# Minibinder variants against a cyclic nucleotide-binding domain-containing protein

The target is a cyclic nucleotide-binding domain-containing protein from unclassified Elusimicrobiota.

Target sequence: MLSTIAKTIHLRKVPLFETLIGEELLALSNISQQFDFKKNDTVFLESTAGTGLFVIVSGKVAVFKGEVKAENRKVIHYFMPLDYFGEMSLFDDIARSLNAVAEEDTTCLFIPKEAFLDLIYEVPSIALSIIRILSKRLSQANLKL

Starting minibinder: MTPEERIESIEKQIKGSSNPPELFILAVRVAEIALEHNADFEFAQEVLQIAYDAIEERWLEEKEEKRQ

Co-folded model of the target and the binder:
């Protein structure tokens, strides 16, 4: 199982969290849960309620539409270590739009939506930090005009 | 709706909430939509600034209350 320090190292590498500092990262790490998936384990199913964000520590996750057990599934995208997915469920009540299945033995950190929102309430500086990174991303996107 | 009317509408939504998670969710949603569609970056920046200021103001007020 990952230590709190190891969790903070991985979470800081997520672009959405890259500007969080000491206490903020520690608090985020403390609400995060480690999940280990064996190859072909289902991470989540499309049309189910999103309950939080996954960050891949190791392994690989495939996302696709349709039946999980279909031999002819068409993978839309693969998520690799340091990638994150499912983040829209942190910010909205949107159901999962795709199935997610582990392509190999995979370790994720999961940030539950309810715990994250409680954390924002208790430590508003986390929200301020994330807004700053989003503002930076908007500025960078605007410069490509 | 004009850019000014959109901003005024967002300001009313923000003034109707003092809850940092709600303000944060609104700001992030607007920013992510702008990034996804590669459009409306100035509007999104203004929404982020309004939310940032409102959240920061509440946070500073909370700090002052705890010092009493």
């Amino acid at each position: 199982m990952l230590s709190t320090i190891a969790k903070t190292i991985h979470l800081r590498k997520v672009p959405l969290f890259e500007t969080l500092i000491g206490e903020e990262l520690l608090a985020l790490s403390n609400i995060s849960q480690q999940f280990d998936f064996k190859k072909n384990d289902t991470v989540f199913l499309e049309s189910t309620a999103g309950t939080g964000l996954f960050v891949i520590v190791s392994g690989k996750v495939a996302v696709f539409k349709g039946e999980v057990k279909a031999e002819n599934r068409k993978v839309i995208h693969y998520f690799m270590p340091l990638d994150y997915f499912g983040e829209m469920s942190l910010f909205d009540d949107i159901a999962r739009s795709l199935n997610a299945v582990a392509e190999e033995d995979t370790t994720c950190l999961f940030i539950p939506k309810e715990a994250f929102l409680d954390l924002i309430y208790e430590v508003p500086s986390i929200a301020l930090s994330i807004i700053r990174i989003l503002s930076k991303r908007l500025s960078q996107a605007n410069l490509k005009l | 709706m004009t850019p000014e009317e959109r901003i005024e509408s967002i300001e009313k939504q923000i003034k109707g909430s003092s809850n940092p998670p709600e303000l944060f969710i609104l700001a992030v949603r607007v920013a992510e939509i702008a990034l996804e569609h590669n459009a409306d970056f100035e509007f999104a920046q203004e929404v982020l600034q309004i939310a940032y200021d409102a959240i920061e103001e509440r946070w500073l007020e909370e700090k002052e209350e705890k010092r009493q």

All structures and binding effects described here are computed rather than measured, and may be mistaken.

## 1. Positions 20 and 35

With p.Pro20Gln/p.Leu35Asp, predicted affinity is lower than for the starting design. In binder helix 2, Gln20 loses the proline's contact with target Pro124. Leu35 lies against target Arg137 and Leu138, whereas Asp35 only grazes Leu138 and Ala141. A carboxylate plausibly suits this largely nonpolar patch poorly, although either mutation could be responsible.

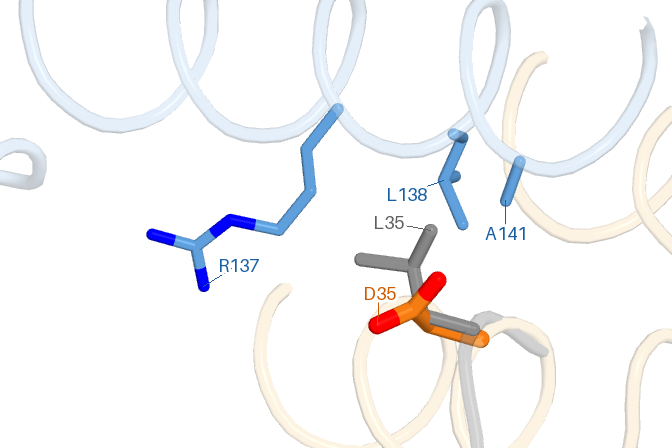
Binder p.Leu35Asp near target Arg137, Leu138 and Ala141, with the old side chain gray, the new one orange and target residues blue. Only one of the repeated predictions is pictured each time, with dashes for its possible hydrogen bonds; only those that persist from model to model count as bonds in the text.

## 2. Positions 45 and 56

The variant p.Gln45Met/p.Glu56Lys leaves predicted affinity about unchanged. In helix 3, Met45 gives up the glutamine's hydrogen bonds to target Ser135 and Ser139 but rests on Leu138 and Ser139, so packing may compensate. Binder position 56 touches target Leu128 with either charge. The starting design is retained.

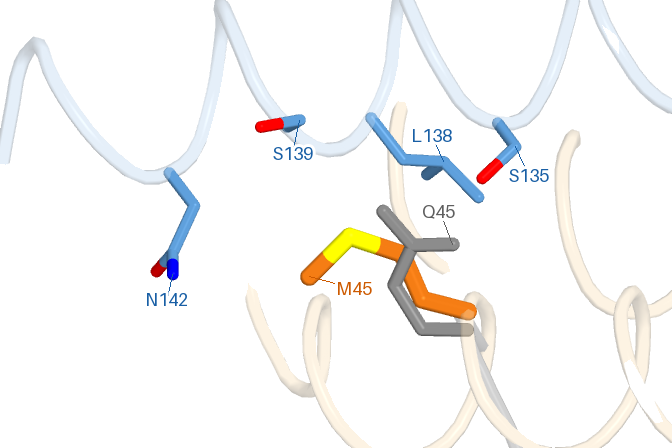
Binder p.Gln45Met beside target Ser135, Leu138 and Ser139.

## 3. Positions 31 and 48

The calculation strongly disfavors p.Ala31Thr/p.Leu48Phe and finds no reliable binding pose. Originally, binder Ala31 meets target Leu134, and Leu48 sits among target Ile131, Leu134, Ser135 and Leu138. Both replacements add bulk at the center of the interface, which may prevent the helices from seating.

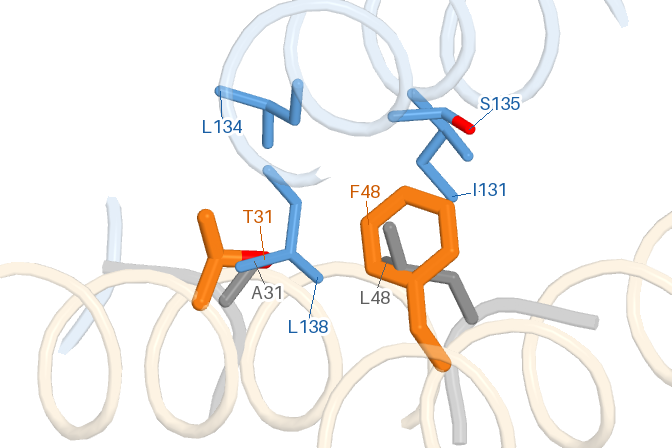
Binder p.Ala31Thr/p.Leu48Phe with target Ile131, Leu134 and Leu138.

## 4. Positions 59 and 62

The pair p.Trp59Phe/p.Glu62Gln comes out far ahead in the prediction and becomes the best design so far. Late in helix 3, the smaller Phe59 keeps contact with target Pro124 and Leu128 but leaves Ser125. Where Glu62 only brushes target Pro124, Gln62 packs against it and hydrogen-bonds to the backbone of target Glu122. Removing a negative charge near that glutamate may help, but the two contributions cannot be separated.

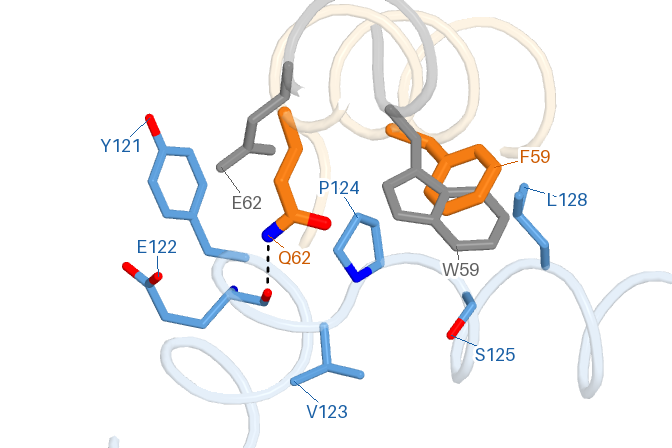
Binder p.Trp59Phe/p.Glu62Gln around target Glu122, Pro124 and Leu128.

## 5. Positions 29 and 56

Added to variant 4, p.Arg29Lys/p.Glu56Asn has an essentially neutral predicted effect. In helix 2, Arg29 forms salt bridges with target Asp92 and Asp93, and Lys29 preserves the one to Asp92, which may suffice. Binder position 56 scarcely reaches target Leu128 before or after. Neither mutation is kept.

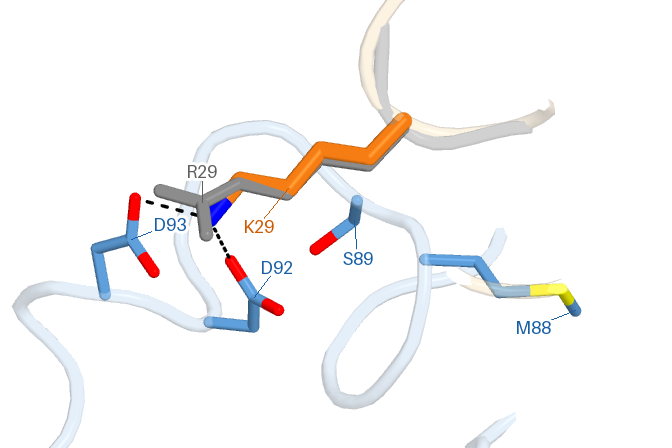
Binder p.Arg29Lys near target Asp92 and Asp93.

## 6. Positions 28 and 41

For p.Val28Thr/p.Phe41Tyr, predicted affinity stays level with variant 4. Thr28, similar in shape to valine, still meets target Leu134 while exchanging Met88 for Phe91. Early in helix 3, Tyr41 retains the ring's contacts with target Leu138, Ala141, Asn142 and Leu145. The added hydroxyls seem tolerated, but are not carried forward.

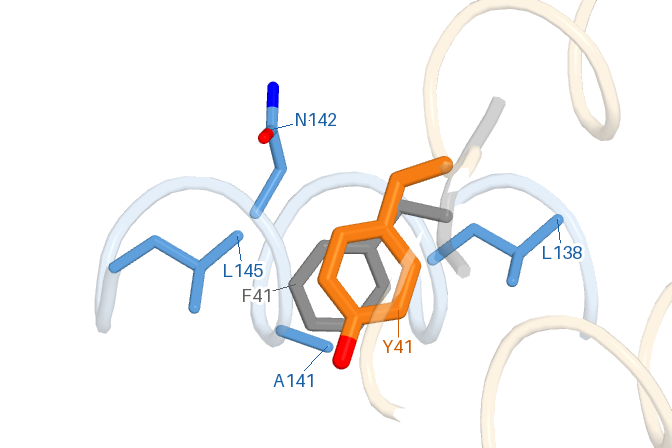
Binder p.Phe41Tyr against target Leu138, Ala141, Asn142 and Leu145.

## 7. Positions 22 and 58

The predicted effect of p.Glu22Phe/p.Arg58Phe is negative relative to variant 4. Binder Glu22 is only marginally in contact with target Leu117, and Phe22 finds no lasting partner. Phe58 lies against target Tyr121 and Pro124, as the arginine does, but cannot donate its hydrogen bond to the Tyr121 backbone. That loss, or an exposed ring at position 22, could explain the decline.

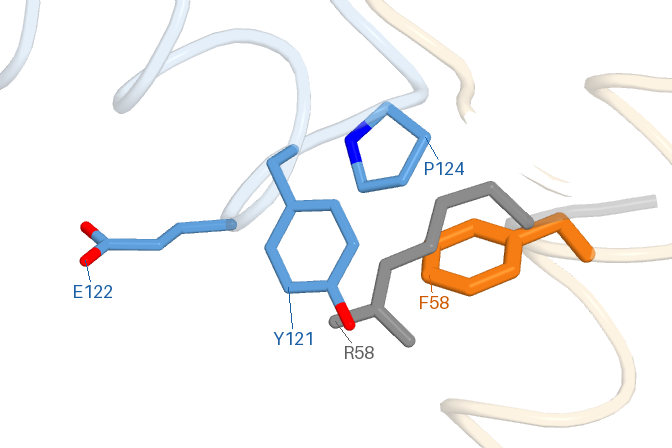
Binder p.Arg58Phe beside target Tyr121 and Pro124.

## 8. Positions 28 and 45

The variant p.Val28Ala/p.Gln45Lys falls behind variant 4 in the prediction. Ala28 touches target Phe91 but loses the valine's contacts with Met88 and Leu134. Lys45 keeps target Leu138 and a hydrogen bond to Ser139, while losing the bonds to Ser135. Since Met45 is tolerated without those bonds, thinner packing at position 28 or the new charge is the likelier cause.

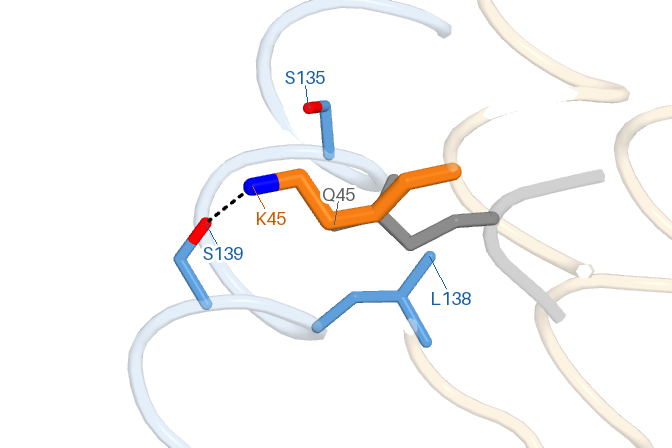
Binder p.Gln45Lys near target Ser135, Leu138 and Ser139.

## 9. Positions 21 and 24

Predicted affinity is higher with p.Pro21Ser/p.Phe24Leu, and both mutations join those of variant 4 in the best design so far. Near the start of helix 2, Ser21 loses the proline's contact with target Tyr121 but adds a hydrogen bond to the Leu117 backbone. Leu24 occupies the hydrophobic pocket of target Ile120, Ala127, Ile130 and Ile131, trading Met88 and Phe116 for Phe91. The new bond and an easier fit for leucine may both contribute.

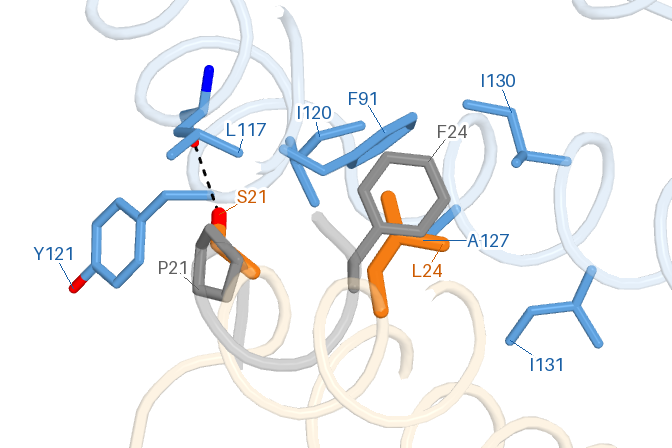
Binder p.Pro21Ser/p.Phe24Leu with target Phe91, Leu117, Ile120 and Ile130.

## 10. Positions 32 and 55

The calculation barely distinguishes p.Glu32Gln/p.Ile55Val from variant 9, which is retained. Binder position 32 rests on target Met88 with or without its charge. In helix 3, Val55 keeps the isoleucine's contact with target Leu128 and adds Pro124. Both conservative changes appear to preserve the packing needed here.

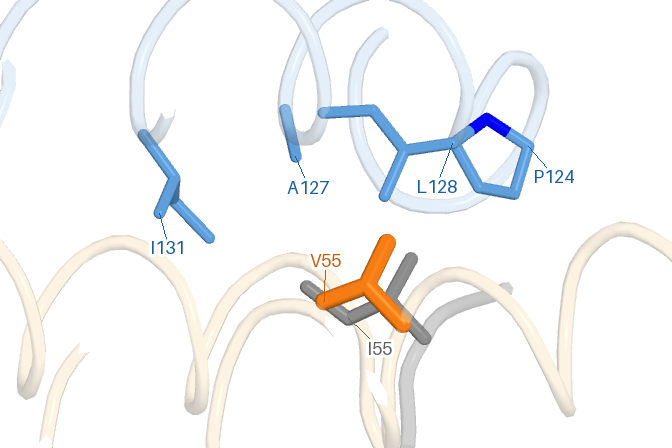
Binder p.Ile55Val near target Pro124 and Leu128.

## 11. Positions 44 and 60

With p.Ala44Gln/p.Leu60Phe, predicted affinity is far lower than for variant 9. Binder Ala44 sits against target Leu138, which the longer Gln44 hardly contacts. Phe60 loses the leucine's hold on target Pro124 and Ser125, and binder Leu48 separates from target Ile131. Extra bulk at either end of helix 3 may disturb its seating.

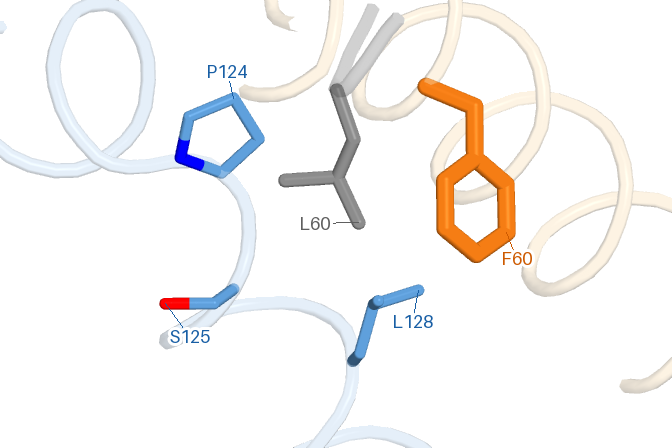
Binder p.Leu60Phe near target Pro124, Ser125 and Leu128.

## 12. Positions 45 and 55

The combination p.Gln45Glu/p.Ile55Val makes little predicted difference and is not adopted. Binder Glu45 loses the hydrogen bonds to target Ser135, yet still lies on Leu138 and bonds to the Ser139 backbone. Val55 again meets target Pro124 and Leu128. As in variant 2, the glutamine's particular hydrogen bonds appear dispensable.

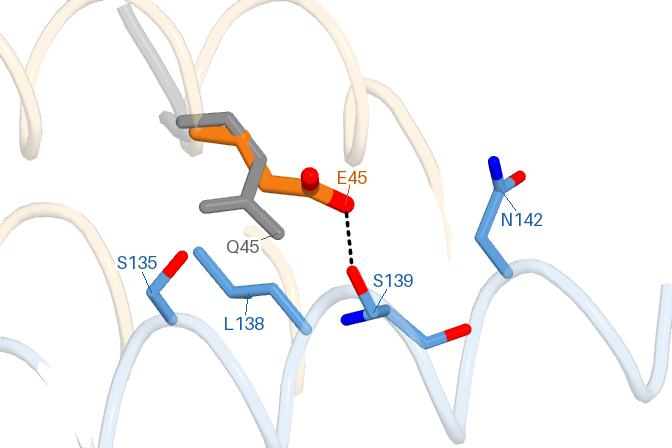
Binder p.Gln45Glu beside target Ser135, Leu138 and Ser139.

## 13. Positions 35 and 63

In the prediction, p.Leu35Val/p.Lys63Glu roughly ties with variant 9, which stays in place. Val35 withdraws from target Arg137 and only skims Leu138 and Ala141. Near the end of helix 3, Glu63 loses the lysine's salt bridge and backbone hydrogen bond to target Glu122. The contacts do not explain why these losses cost so little. They do suggest that variant 1 suffers from more than reduced packing at position 35.

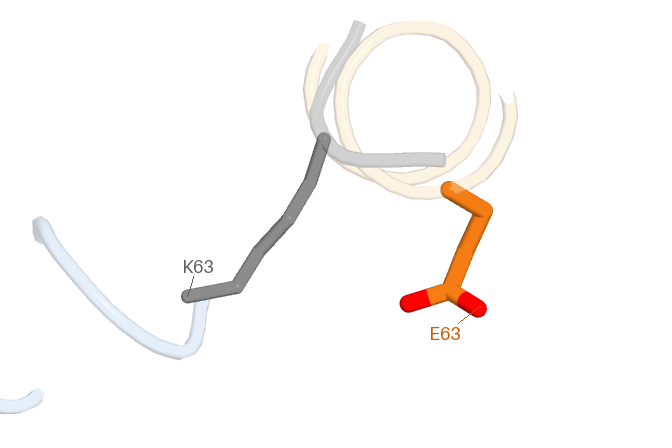
Binder p.Lys63Glu, with the old binder laid onto the new pose and no target residue close enough to draw.

## 14. Positions 24 and 63

Relative to variant 9, p.Leu24Phe/p.Lys63Glu is disfavored by the calculation. The restored Phe24 keeps the leucine's pocket contacts and adds target Phe116, while Glu63 again loses target Glu122. Because Glu63 is tolerated in variant 13, suspicion falls on the phenylalanine, although the partner mutations differ. Touching more of the pocket need not mean fitting it better.

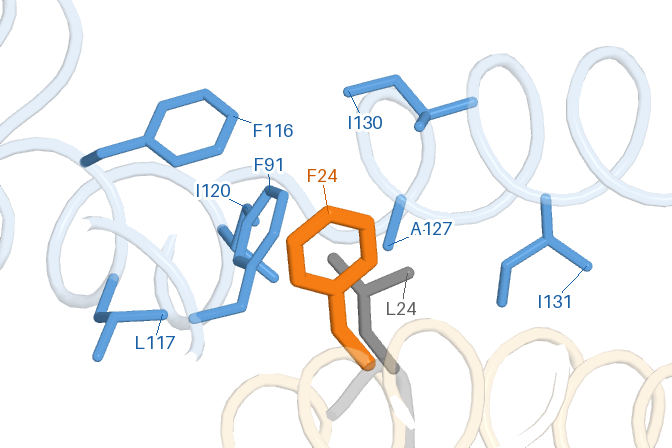
Binder p.Leu24Phe among target Phe91, Phe116, Ile120 and Ile131.

## 15. Positions 31 and 44

The predicted effect of p.Ala31Leu/p.Ala44Thr is strongly negative against variant 9. Like the alanines, Leu31 meets target Leu134 and Leu138, and Thr44 meets Leu138. Nearby, however, binder Glu32, Leu35 and Phe41 lose target Met88, Arg137 and Ala141, respectively, and Glu32 approaches the like charge of target Asp92. The larger side chains probably act as wedges in a closely fitted region.

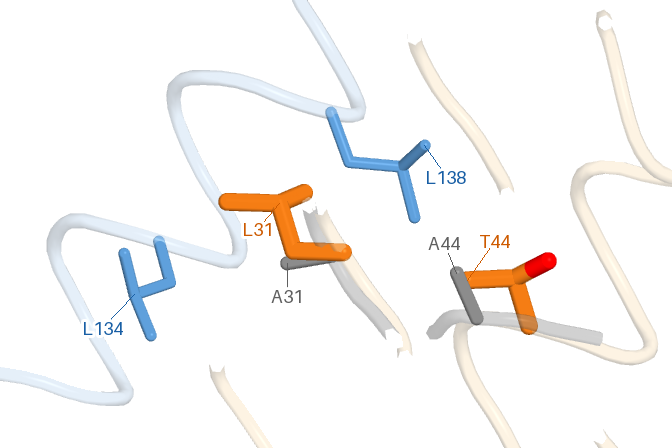
Binder p.Ala31Leu/p.Ala44Thr against target Leu134 and Leu138.

## 16. Positions 24 and 55

The variant p.Leu24Glu/p.Ile55Leu comes out far behind variant 9, with no dependable pose predicted. Glu24 would place a charge in the nonpolar pocket around target Ile120 and Ile130, where shedding water is costly. This seems a likelier cause than the modest reshaping of binder residue 55, previously against target Leu128, but neither is tested alone.

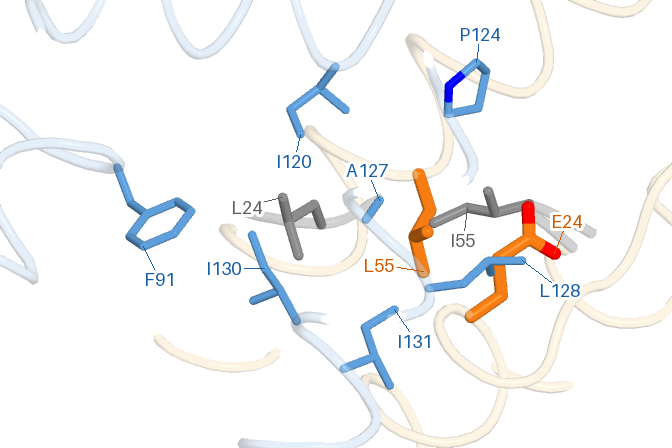
The p.Leu24Glu/p.Ile55Leu binder laid onto the earlier design's pose, near target Ile120, Leu128 and Ile130.

## 17. Positions 24 and 48

Predicted affinity is much lower for p.Leu24Trp/p.Leu48Asp than for variant 9, and the binding pose is uncertain. Trp24 may be too large for the pocket that leucine fills between target Phe91 and Ile131. Asp48 puts a carboxylate where leucine covers target Ile131, Leu134 and Ser135. Either could disrupt the hydrophobic center.

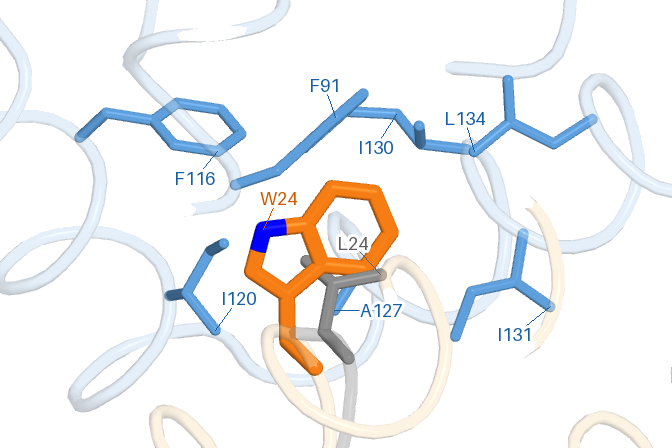
Binder p.Leu24Trp with target Phe91, Ile120, Ile130 and Ile131.

## 18. Positions 20 and 31

Compared with variant 9, p.Pro20Ala/p.Ala31Ile is heavily disfavored by the calculation. Binder Ala20 retains target Pro124 but loses the proline's contacts with Ile120 and Tyr121. Ile31 still touches target Leu134 and Leu138, yet neighboring binder Val28 and Leu35 lose their contacts with those leucines. Crowding at position 31 would fit variants 3 and 15, although losing the proline may also matter.

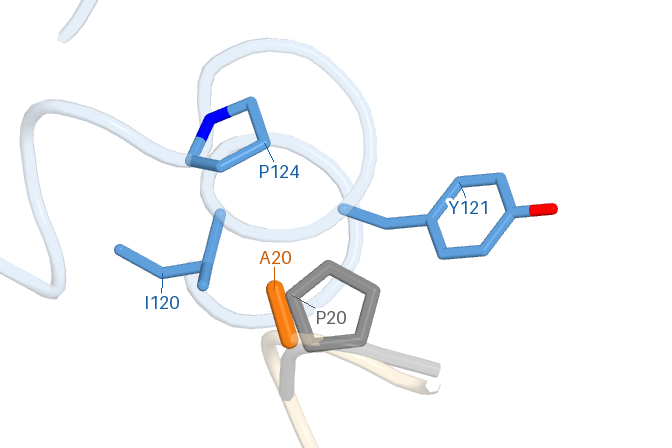
Binder p.Pro20Ala near target Ile120, Tyr121 and Pro124.

## 19. Positions 24 and 32

For p.Leu24Lys/p.Glu32Tyr, the predicted effect relative to variant 9 is severely negative, and no trustworthy pose emerges. Lys24 brings a positive charge to the pocket lined by target Ile120, Ala127 and Ile130, while Tyr32 replaces the glutamate resting on target Met88 with a bulky ring. Together with variant 16, this suggests that the pocket accepts neither charge, though Tyr32 may contribute.

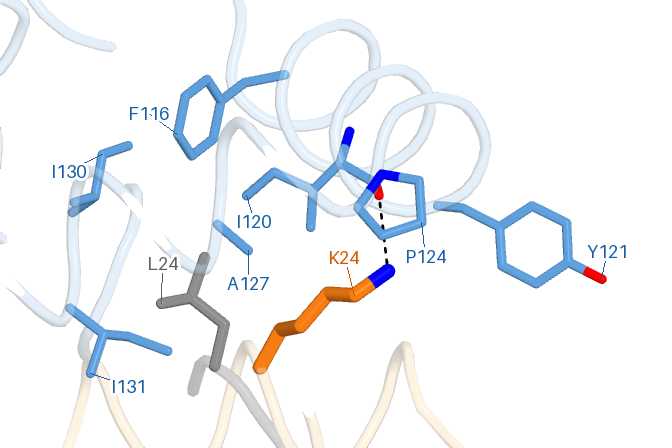
Binder p.Leu24Lys near target Ile120, Ala127 and Ile130.

## The final design and what the predictions favor

Variant 9, carrying p.Pro21Ser/p.Phe24Leu/p.Trp59Phe/p.Glu62Gln, is the best design overall. Its predicted affinity is far higher than that of the starting design, and its interface is modelled with confidence.

Final sequence: MTPEERIESIEKQIKGSSNPSELLILAVRVAEIALEHNADFEFAQEVLQIAYDAIEERFLEQKEEKRQ

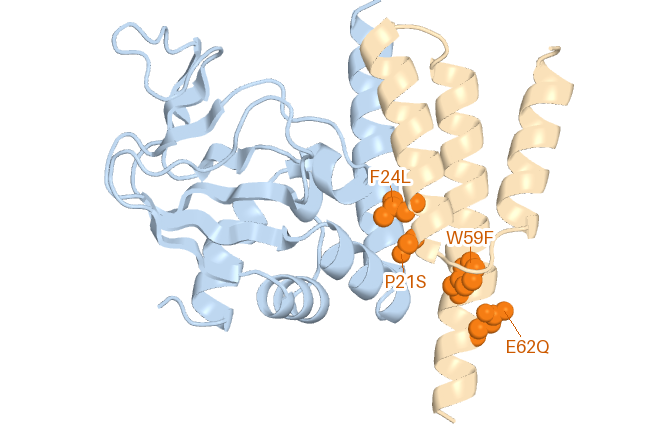
The final complex, with the target pale blue, the binder pale orange and side chains that differ from the start as orange spheres.

The predictions favor a closely fitted hydrophobic face on binder helices 2 and 3, although paired mutations leave individual contributions uncertain. At its center are Leu24, in the pocket around target Ile120 and Ile130, and Leu48, on target Ile131 and Leu134. Position 28 suits a valine-sized side chain, position 41 an aromatic ring, and position 55 isoleucine or valine. Alanines at positions 31 and 44 appear to leave room for target Leu134 and Leu138.

Toward target Leu117 to Pro124, the favored design combines Pro20, a hydrogen-bonding Ser21, Phe59, Leu60 and a neutral Gln62, although the contacts of Gln62 do not persist in the final model. Binder Tyr52, which hydrogen-bonds to target Arg132, is untested. Positions 29, 45 and 56 tolerate some substitution without predicted gain.

The changes to avoid, according to the predictions, are charges or large rings at positions 24 and 48, anything bulkier than alanine at 31 and 44, and possibly aspartate at 35.